The binder covers a patch of helix, strand and loop on a PadR family transcriptional regulator from Actinomycetes. This surface mixes aromatic rings and prolines with positively charged arginines. The binder is a nanobody, numbered sequentially along its chain rather than by an antibody scheme.

Target sequence: MEPGVTGKTDAGKAESQLRKGVLEYCVLALLRDGPRYGVELLGVLGAVRVMATSQGTIYPLLARLRRDGLVDTSWQESPSGPPRRYYALTASGRTALEEFITIWPYFRDAVDSFIADTPGDSA

Starting nanobody: EVKLVESGGGLVQPGGSLRLSCAASGSTFPPLIMGWYRQTPGKQRDLVADIYSSGYIDYGDSVKGRFTISRDNTKNTVYLQMNSLKPEDTAVYYCYGEYSNGDAYWGQGTQVTVSS

The two are predicted to dock like this:
Amino acid sequence: MEPGVTGKTDAGKAESQLRKGVLEYCVLALLRDGPRYGVELLGVLGAVRVMATSQGTIYPLLARLRRDGLVDTSWQESPSGPPRRYYALTASGRTALEEFITIWPYFRDAVDSFIADTPGDSA
Amino acid sequence: EVKLVESGGGLVQPGGSLRLSCAASGSTFPPLIMGWYRQTPGKQRDLVADIYSSGYIDYGDSVKGRFTISRDNTKNTVYLQMNSLKPEDTAVYYCYGEYSNGDAYWGQGTQVTVSS
Repeated sequence: MEPGVTGKTDAGKAESQLRKGVLEYCVLALLRDGPRYGVELLGVLGAVRVMATSQGTIYPLLARLRRDGLVDTSWQESPSGPPRRYYALTASGRTALEEFITIWPYFRDAVDSFIADTPGDSA
Repeated sequence: EVKLVESGGGLVQPGGSLRLSCAASGSTFPPLIMGWYRQTPGKQRDLVADIYSSGYIDYGDSVKGRFTISRDNTKNTVYLQMNSLKPEDTAVYYCYGEYSNGDAYWGQGTQVTVSS
């Protein structure tokens, strides 16, 4: 494997673990304004490099969110083809998203504080 | 053209077993998700089980522990083994397949009736 040409390792282990920790809430946020189908969610996430994910990740996540009651599914006709499965935020899903939005700035600031450069002394 | 063909439905007594199968054809790619929904008259289709090409499985709460879903990716076929059947399991069971482009297809349905 040549280092300069491998797309499969560009995410890195740390980046992948960080994405795993927040992906659920990014998906809930994307559903805040209306239903979306799985390919659409992949597309929006893929436009942000650090949030890009695969079908093998997002579809099991959506199934878990449905099982946990955070999203509902429906089958809607497509204008140009067969019906598609749409995901929509439930009341419980909205509550979970709002809780995450409240907590996230404190978590973010804490992490930033721990990894900030220490002037003159790294003990 | 994608087609899904179910088989294996029928009449069975409470406590009995049935095995459903569903074969997908008409695409050069296997479905990303295959699964089963069921519907009683006047109600929406309810999830029975989904199985993903990755092997991930999601069961509806009312069937967990009694039903087992499996798939054969070389035949694009999904199976549903239904054990310990109850009258409440009586419904039309629909196979579905969802492909990587987001398109989903349904079979015609197969009746399962659990009655003494």

All structures and binding outcomes here are computed, and none has been measured. Each variant is made from the best design so far and compared with it.

Problem: Would dropping the variant with threonine in place of Ser54 and phenylalanine in place of Tyr56 mean missing a better binder?

Solution: Yes, it is predicted to bind better, and both CDR2 mutations carry forward. Phenylalanine still rests against the target's Pro60 and Ala63, a nonpolar spot suited to a plain ring, but gives up tyrosine's hydrogen bond to Arg67. Neither residue at 54 makes a lasting contact. Since the mutations come together, neither can take the credit.

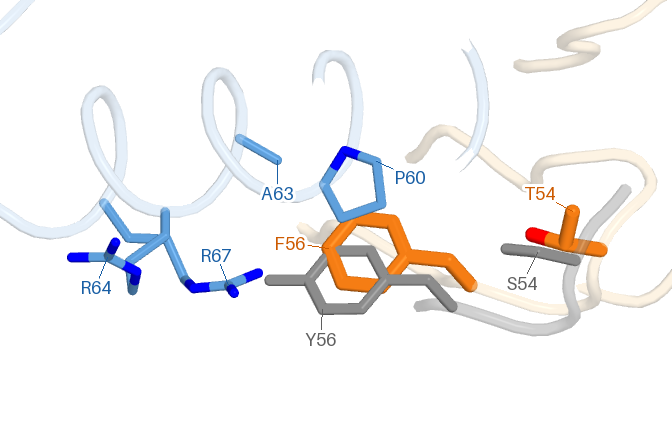
Thr54 and Phe56 with target Pro60, Ala63, Arg64 and Arg67, showing old side chains in gray, new ones in orange and target residues in blue. In every panel, a dashed line is a polar contact in that particular model; the description keeps to bonds found in a majority of the models.

Problem: If built, would a variant with leucine in place of Gly102 beat the best design so far?

Solution: Probably not; it is predicted to fall far short. This CDR3 glycine only grazes the target's Val39, Pro83 and Arg84, yet with leucine no reliable bound arrangement emerges. The loop may need glycine's small size or backbone freedom.

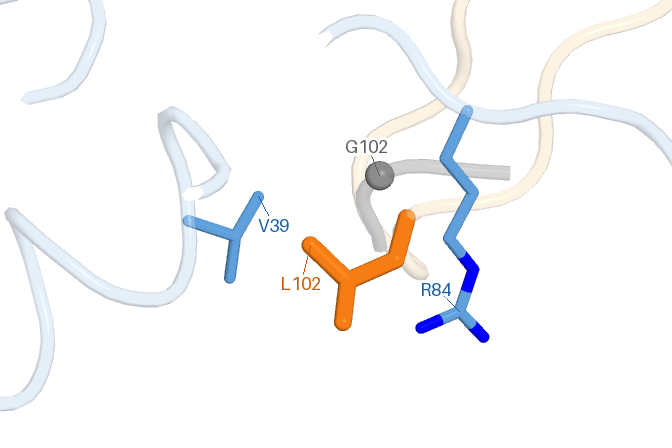
Leucine in place of Gly102, with target Val39 and Arg84.

Problem: True or false: leucine in place of Phe56 weakens predicted binding.

Solution: False; it barely shifts, and Phe56 stays. Leucine keeps the contact with the target's Pro60 but not Ala63, while the binder's Leu32 loses touch with target Gln55. A smaller nonpolar side chain apparently suffices here.

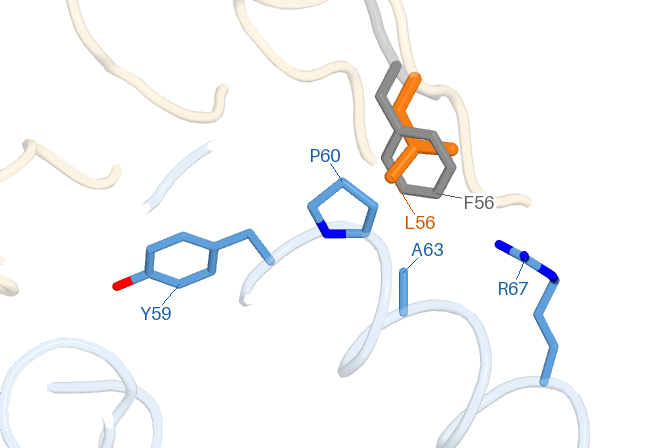
Leucine in place of Phe56, with target Tyr59, Pro60, Ala63 and Arg67.

Problem: Plainly, does lysine in place of the binder's Tyr59 help or harm?

Solution: Neither, really; predicted binding is about the same, and tyrosine stays. Both side chains at this CDR2 position merely brush the target's Arg66, probably too lightly for the added positive charge to matter.

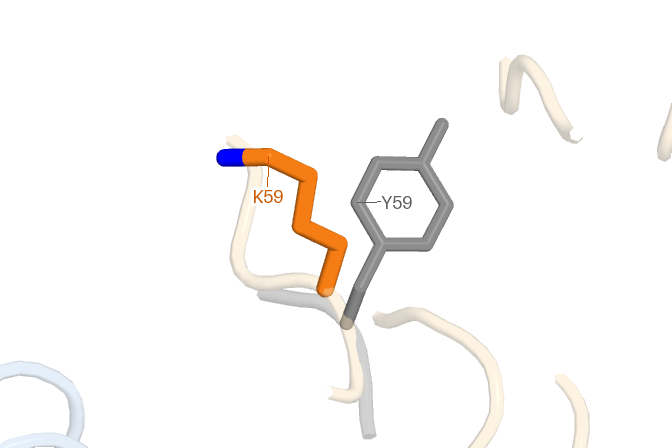
Lysine in place of binder Tyr59, with no target residue near enough to draw.

Problem: How does aspartate in place of Ile33 fare against the best design so far?

Solution: It fares worse in the prediction. This CDR1 isoleucine lies against the target's Tyr59, and aspartate trades that contact for a salt bridge to Arg85. The binder's Asp50 and Glu98 already pair with that arginine, so a third acid may add too little to repay the lost nonpolar contact.

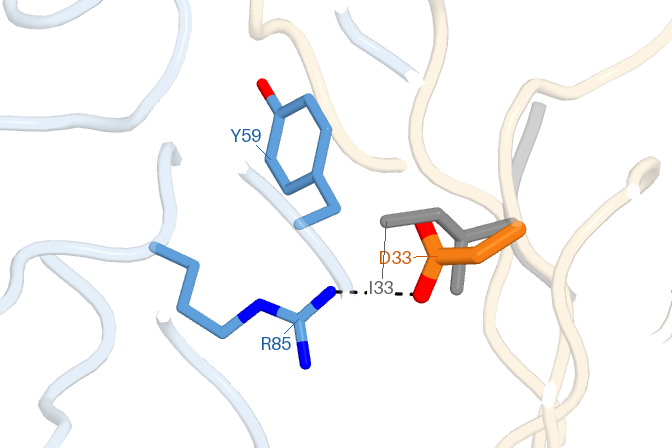
Aspartate in place of Ile33, with target Tyr59 and Arg85.

Problem: Would passing over tryptophan in place of Glu98 mean missing a better binder?

Solution: No, predicted binding declines sharply. Glu98 in CDR3 forms a salt bridge with the target's Arg85, and with tryptophan the model cannot place the binder with confidence. Lost charge pairing, added bulk or both could be responsible.

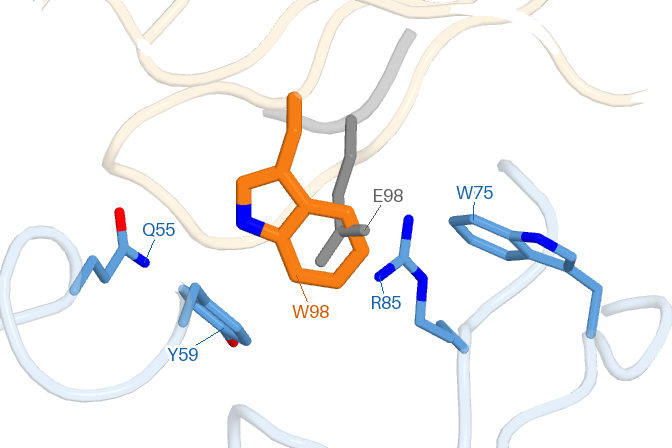
Tryptophan in place of Glu98, with target Gln55, Tyr59, Trp75 and Arg85.

Problem: Would phenylalanine in place of Tyr52 outdo the best design so far?

Solution: Probably not; they are predicted to be about even, so Tyr52 remains. Either ring at this CDR2 position sits against the target's Tyr59, suggesting that the hydroxyl contributes little.

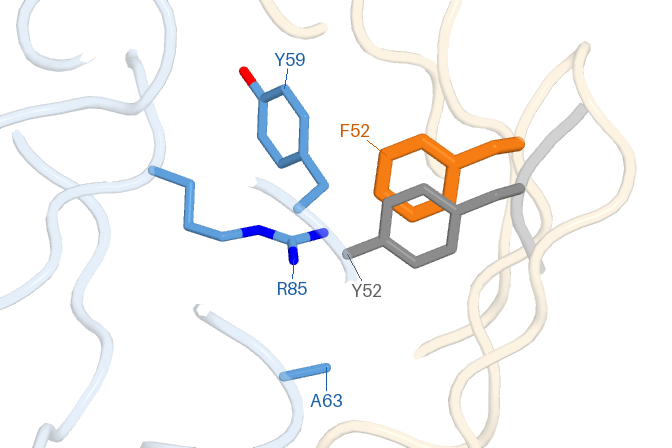
Phenylalanine in place of Tyr52, with target Tyr59, Ala63 and Arg85.

Problem: True or false: glycine in place of Tyr96, together with valine in place of Asn101, makes a weaker binder.

Solution: True, it is predicted to be much weaker, and the modelled complex becomes uncertain. Both positions are in CDR3. Tyr96 lies against the target's Trp75 and Arg85 and hydrogen-bonds to the arginine, whereas Asn101 only skims Val39 and Arg84 in the best design so far. Losing the ring is a plausible cause, but the two effects cannot be separated.

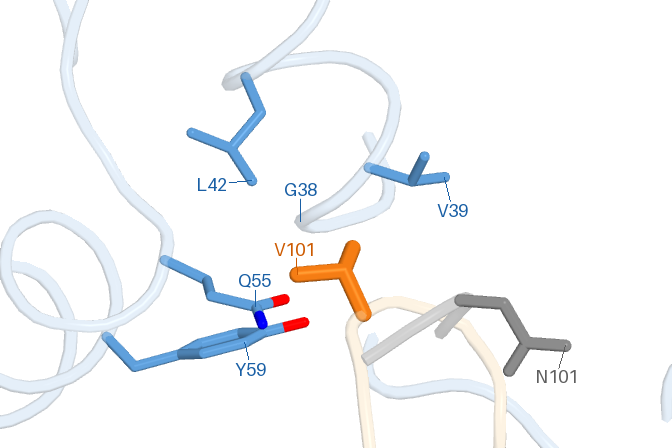
Valine in place of Asn101, with target Gly38, Val39, Leu42, Gln55 and Tyr59.

Problem: Does serine in place of Phe29 help or harm?

Solution: It helps predicted binding, and Ser29 carries forward. Neither side chain at this CDR1 position makes steady contact with the target, so the contacts do not explain the gain.

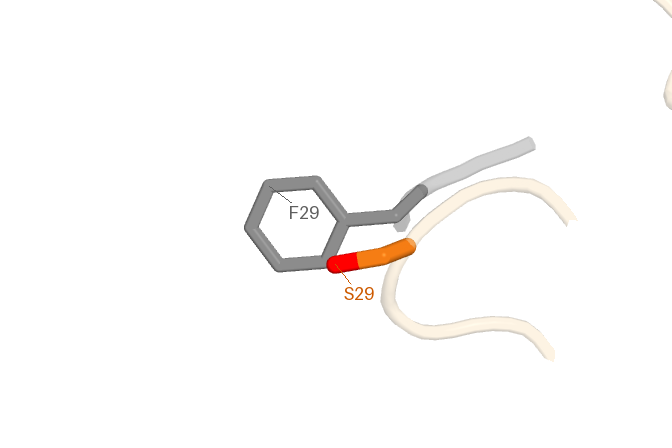
Serine in place of Phe29, with no target residue near enough to draw.

Problem: How does serine in place of Asp58 compare with the best design so far?

Solution: It is predicted to fare far worse. Asp58 in CDR2 touches the target's Ala63 and forms salt bridges with both Arg66 and Arg67. With neutral serine there is no dependable model of the complex, which suggests that this pair of arginines needs a negative partner.

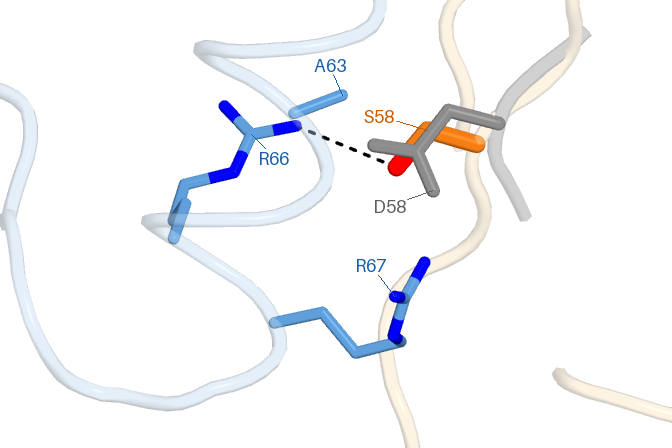
Serine in place of Asp58, with target Ala63, Arg66 and Arg67.

Problem: Would leaving out phenylalanine in place of Met34 mean missing a better binder?

Solution: Yes, it is predicted to bind far better, and Phe34 carries forward. Neither residue at this CDR1 position has a steady target contact. Elsewhere, the binder's Tyr96 gains a hydrogen bond to target Trp75, while its Ala104 stops resting on that ring. Position 34 usually points into a nanobody's core, so phenylalanine may act indirectly by adjusting how the loops sit.

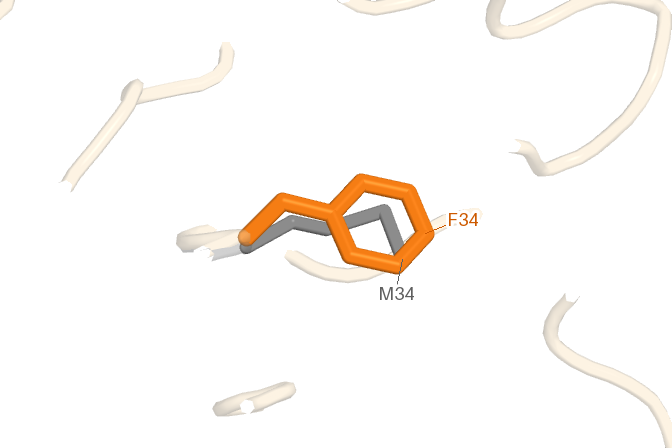
Phenylalanine in place of Met34, with no target residue near enough to draw.

Problem: If built, would a variant with valine in place of Gly102 beat the best design so far?

Solution: Probably not; it is expected to fall far short. Glycine lightly touches the target's Val39, Pro83, Arg84 and Arg85, and valine, like leucine, leaves the binder without a trustworthy placement. Both results fit a tight spot or a backbone shape that favors glycine.

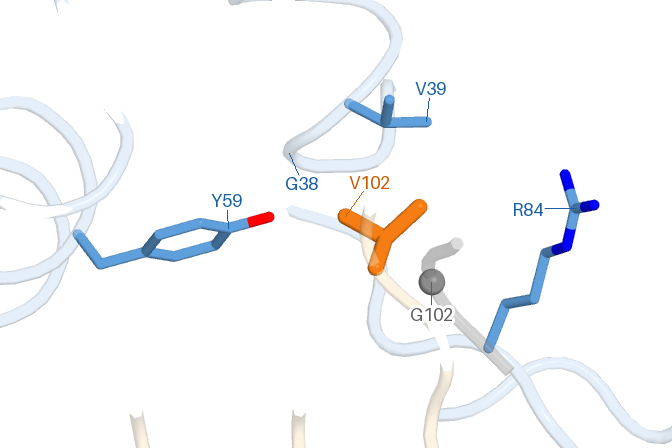
Valine in place of Gly102, with target Gly38, Val39, Tyr59 and Arg84.

Problem: True or false: leucine in place of the binder's Tyr59, together with glycine in place of Asp103, weakens binding.

Solution: True, predicted binding is weaker. Leucine loses a faint contact with the target's Arg67. In CDR3, Asp103 rests on target Pro82 and pairs with Arg84, whereas glycine only grazes that stretch. The binder's Ala104 now leans on Arg84, but its Tyr96 loses the hydrogen bond to Arg85 and its Tyr105 leaves Pro82. The missing acid is the likelier cause, though this variant does not isolate it.

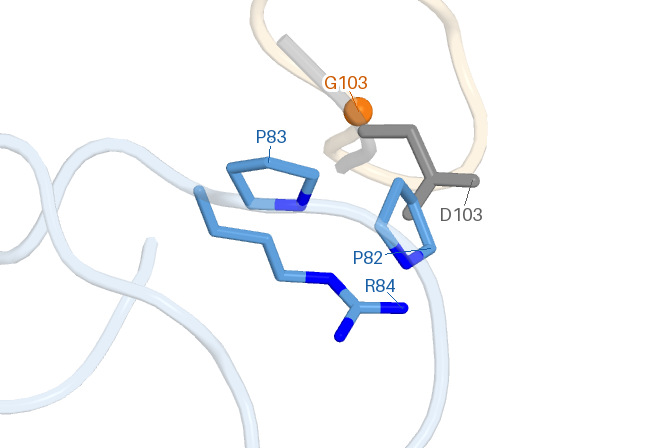
Glycine in place of Asp103, with target Pro82, Pro83 and Arg84.

Problem: Is glutamate in place of Tyr96 a help or a harm?

Solution: A harm, according to the prediction. Glutamate still touches the target's Trp75 and forms a salt bridge with Arg85, but tyrosine's hydrogen bond to Trp75 and its ring contact with Arg85 are gone. The binder's Lys64 also comes near target Arg67, an unfavorable meeting of like charges. Another acid at Arg85 again seems a poor trade.

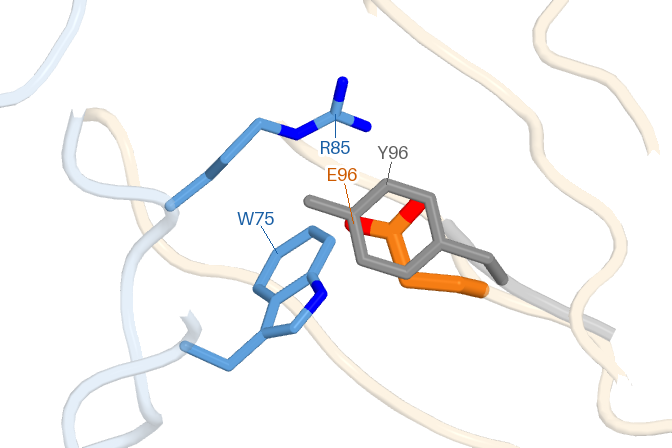
Glutamate in place of Tyr96, with target Trp75 and Arg85.

Problem: How does phenylalanine in place of Tyr96 fare against the best design so far?

Solution: It fares far worse in the prediction. The ring still lies against the target's Trp75 and Arg85, but without a hydroxyl it hydrogen-bonds to neither. The binder's Asn101 also loses a backbone hydrogen bond to Arg84. New contacts, from binder Leu47 and Tyr59 to Arg66 and from Ala104 to Trp75, do not compensate. Since glutamate costs less, polar bonding may matter more here than the ring alone.

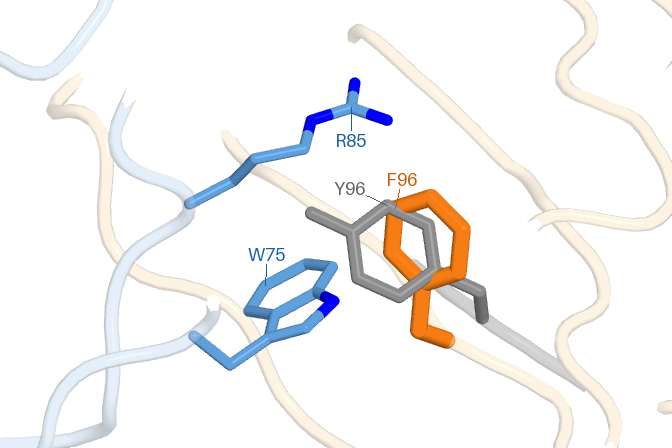
Phenylalanine in place of Tyr96, with target Trp75 and Arg85.

Problem: Would discarding the variant with proline in place of Ala104 mean missing a better binder?

Solution: No, predicted binding drops steeply. Ala104 in CDR3 makes a backbone-to-backbone hydrogen bond with the target's Pro83. Proline has no amide hydrogen to donate and rests on Arg84 instead. The loop appears to shift: the binder's Tyr96 loses both hydrogen bonds and its Glu98 loses the Arg85 salt bridge. New hydrogen bonds from Glu98 to target Tyr59 and from the Gly102 backbone to Arg84 do not make up for this.

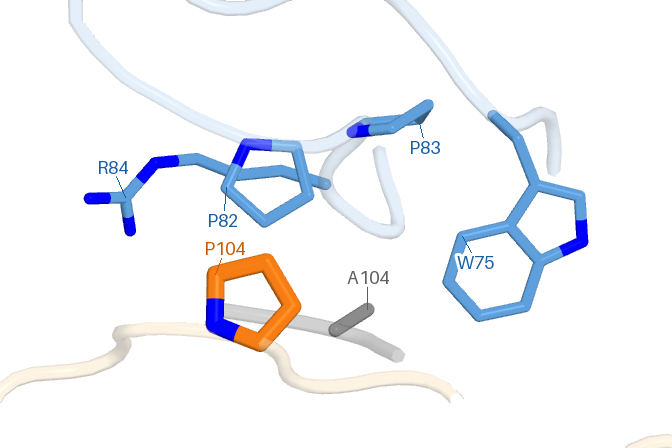
Proline in place of Ala104, with target Trp75, Pro82, Pro83 and Arg84.

Problem: Would serine in place of Asp103 outdo the best design so far?

Solution: Probably not; it is predicted to fall well short. Serine keeps the contact with the target's Pro82 but loses the salt bridge to Arg84, and the binder's Tyr96 loses its hydrogen bond to Trp75. Both variants lacking this acid do worse, pointing to the charge, though the contacts do not explain why serine costs more than the variant containing glycine.

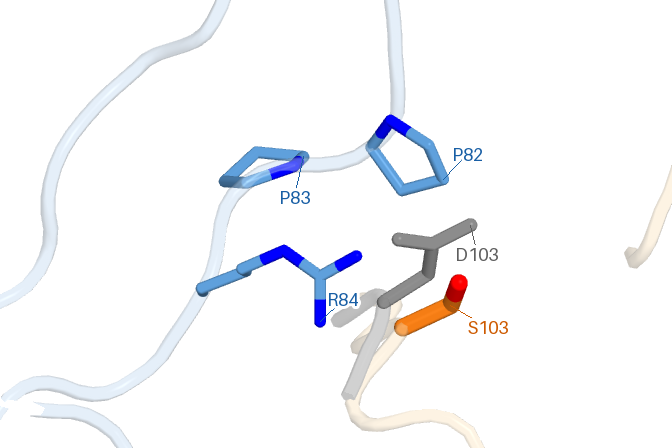
Serine in place of Asp103, with target Pro82, Pro83 and Arg84.

The best design overall carries Ser29, Phe34, Thr54 and Phe56. It is predicted to bind far better than the starting nanobody, with a confidently modelled interface.

Final sequence: EVKLVESGGGLVQPGGSLRLSCAASGSTSPPLIFGWYRQTPGKQRDLVADIYSTGFIDYGDSVKGRFTISRDNTKNTVYLQMNSLKPEDTAVYYCYGEYSNGDAYWGQGTQVTVSS

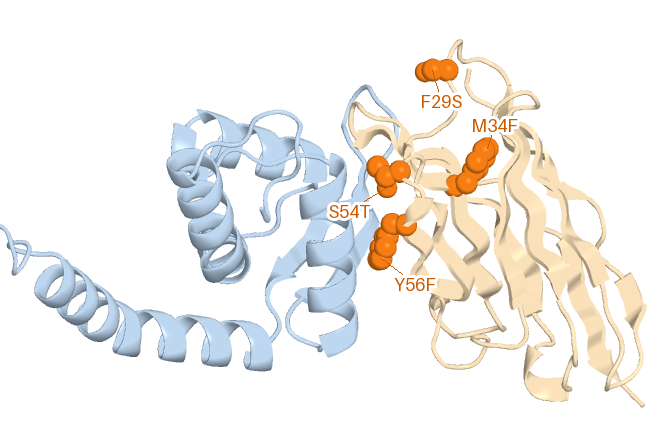
The final complex, with the target in pale blue, the binder in pale orange and side chains that differ from the start as orange spheres.

Against this target, the predictions favor well-placed acids on the binder: Asp58 for target Arg66 and Arg67, Glu98 for Arg85, and Asp103 for Arg84. They favor tyrosine at 96, with both its ring and its hydroxyl, facing Trp75 and Arg85. The binder's Asp50 also pairs with Arg85, and its framework Tyr37 and Trp106 lie against Trp75, though none of these three is varied.

Along the target's Tyr59, Pro60 and Ala63, the predictions favor nonpolar contact: isoleucine at binder position 33, either tyrosine or phenylalanine at 52, and phenylalanine or leucine at 56. Away from the interface, they prefer Ser29 and especially Phe34. They disfavor removing the acids at 58, 98 or 103, putting extra acids at 33 or 96, adding bulk at Gly102, and placing proline at 104, where the backbone bonds to the target.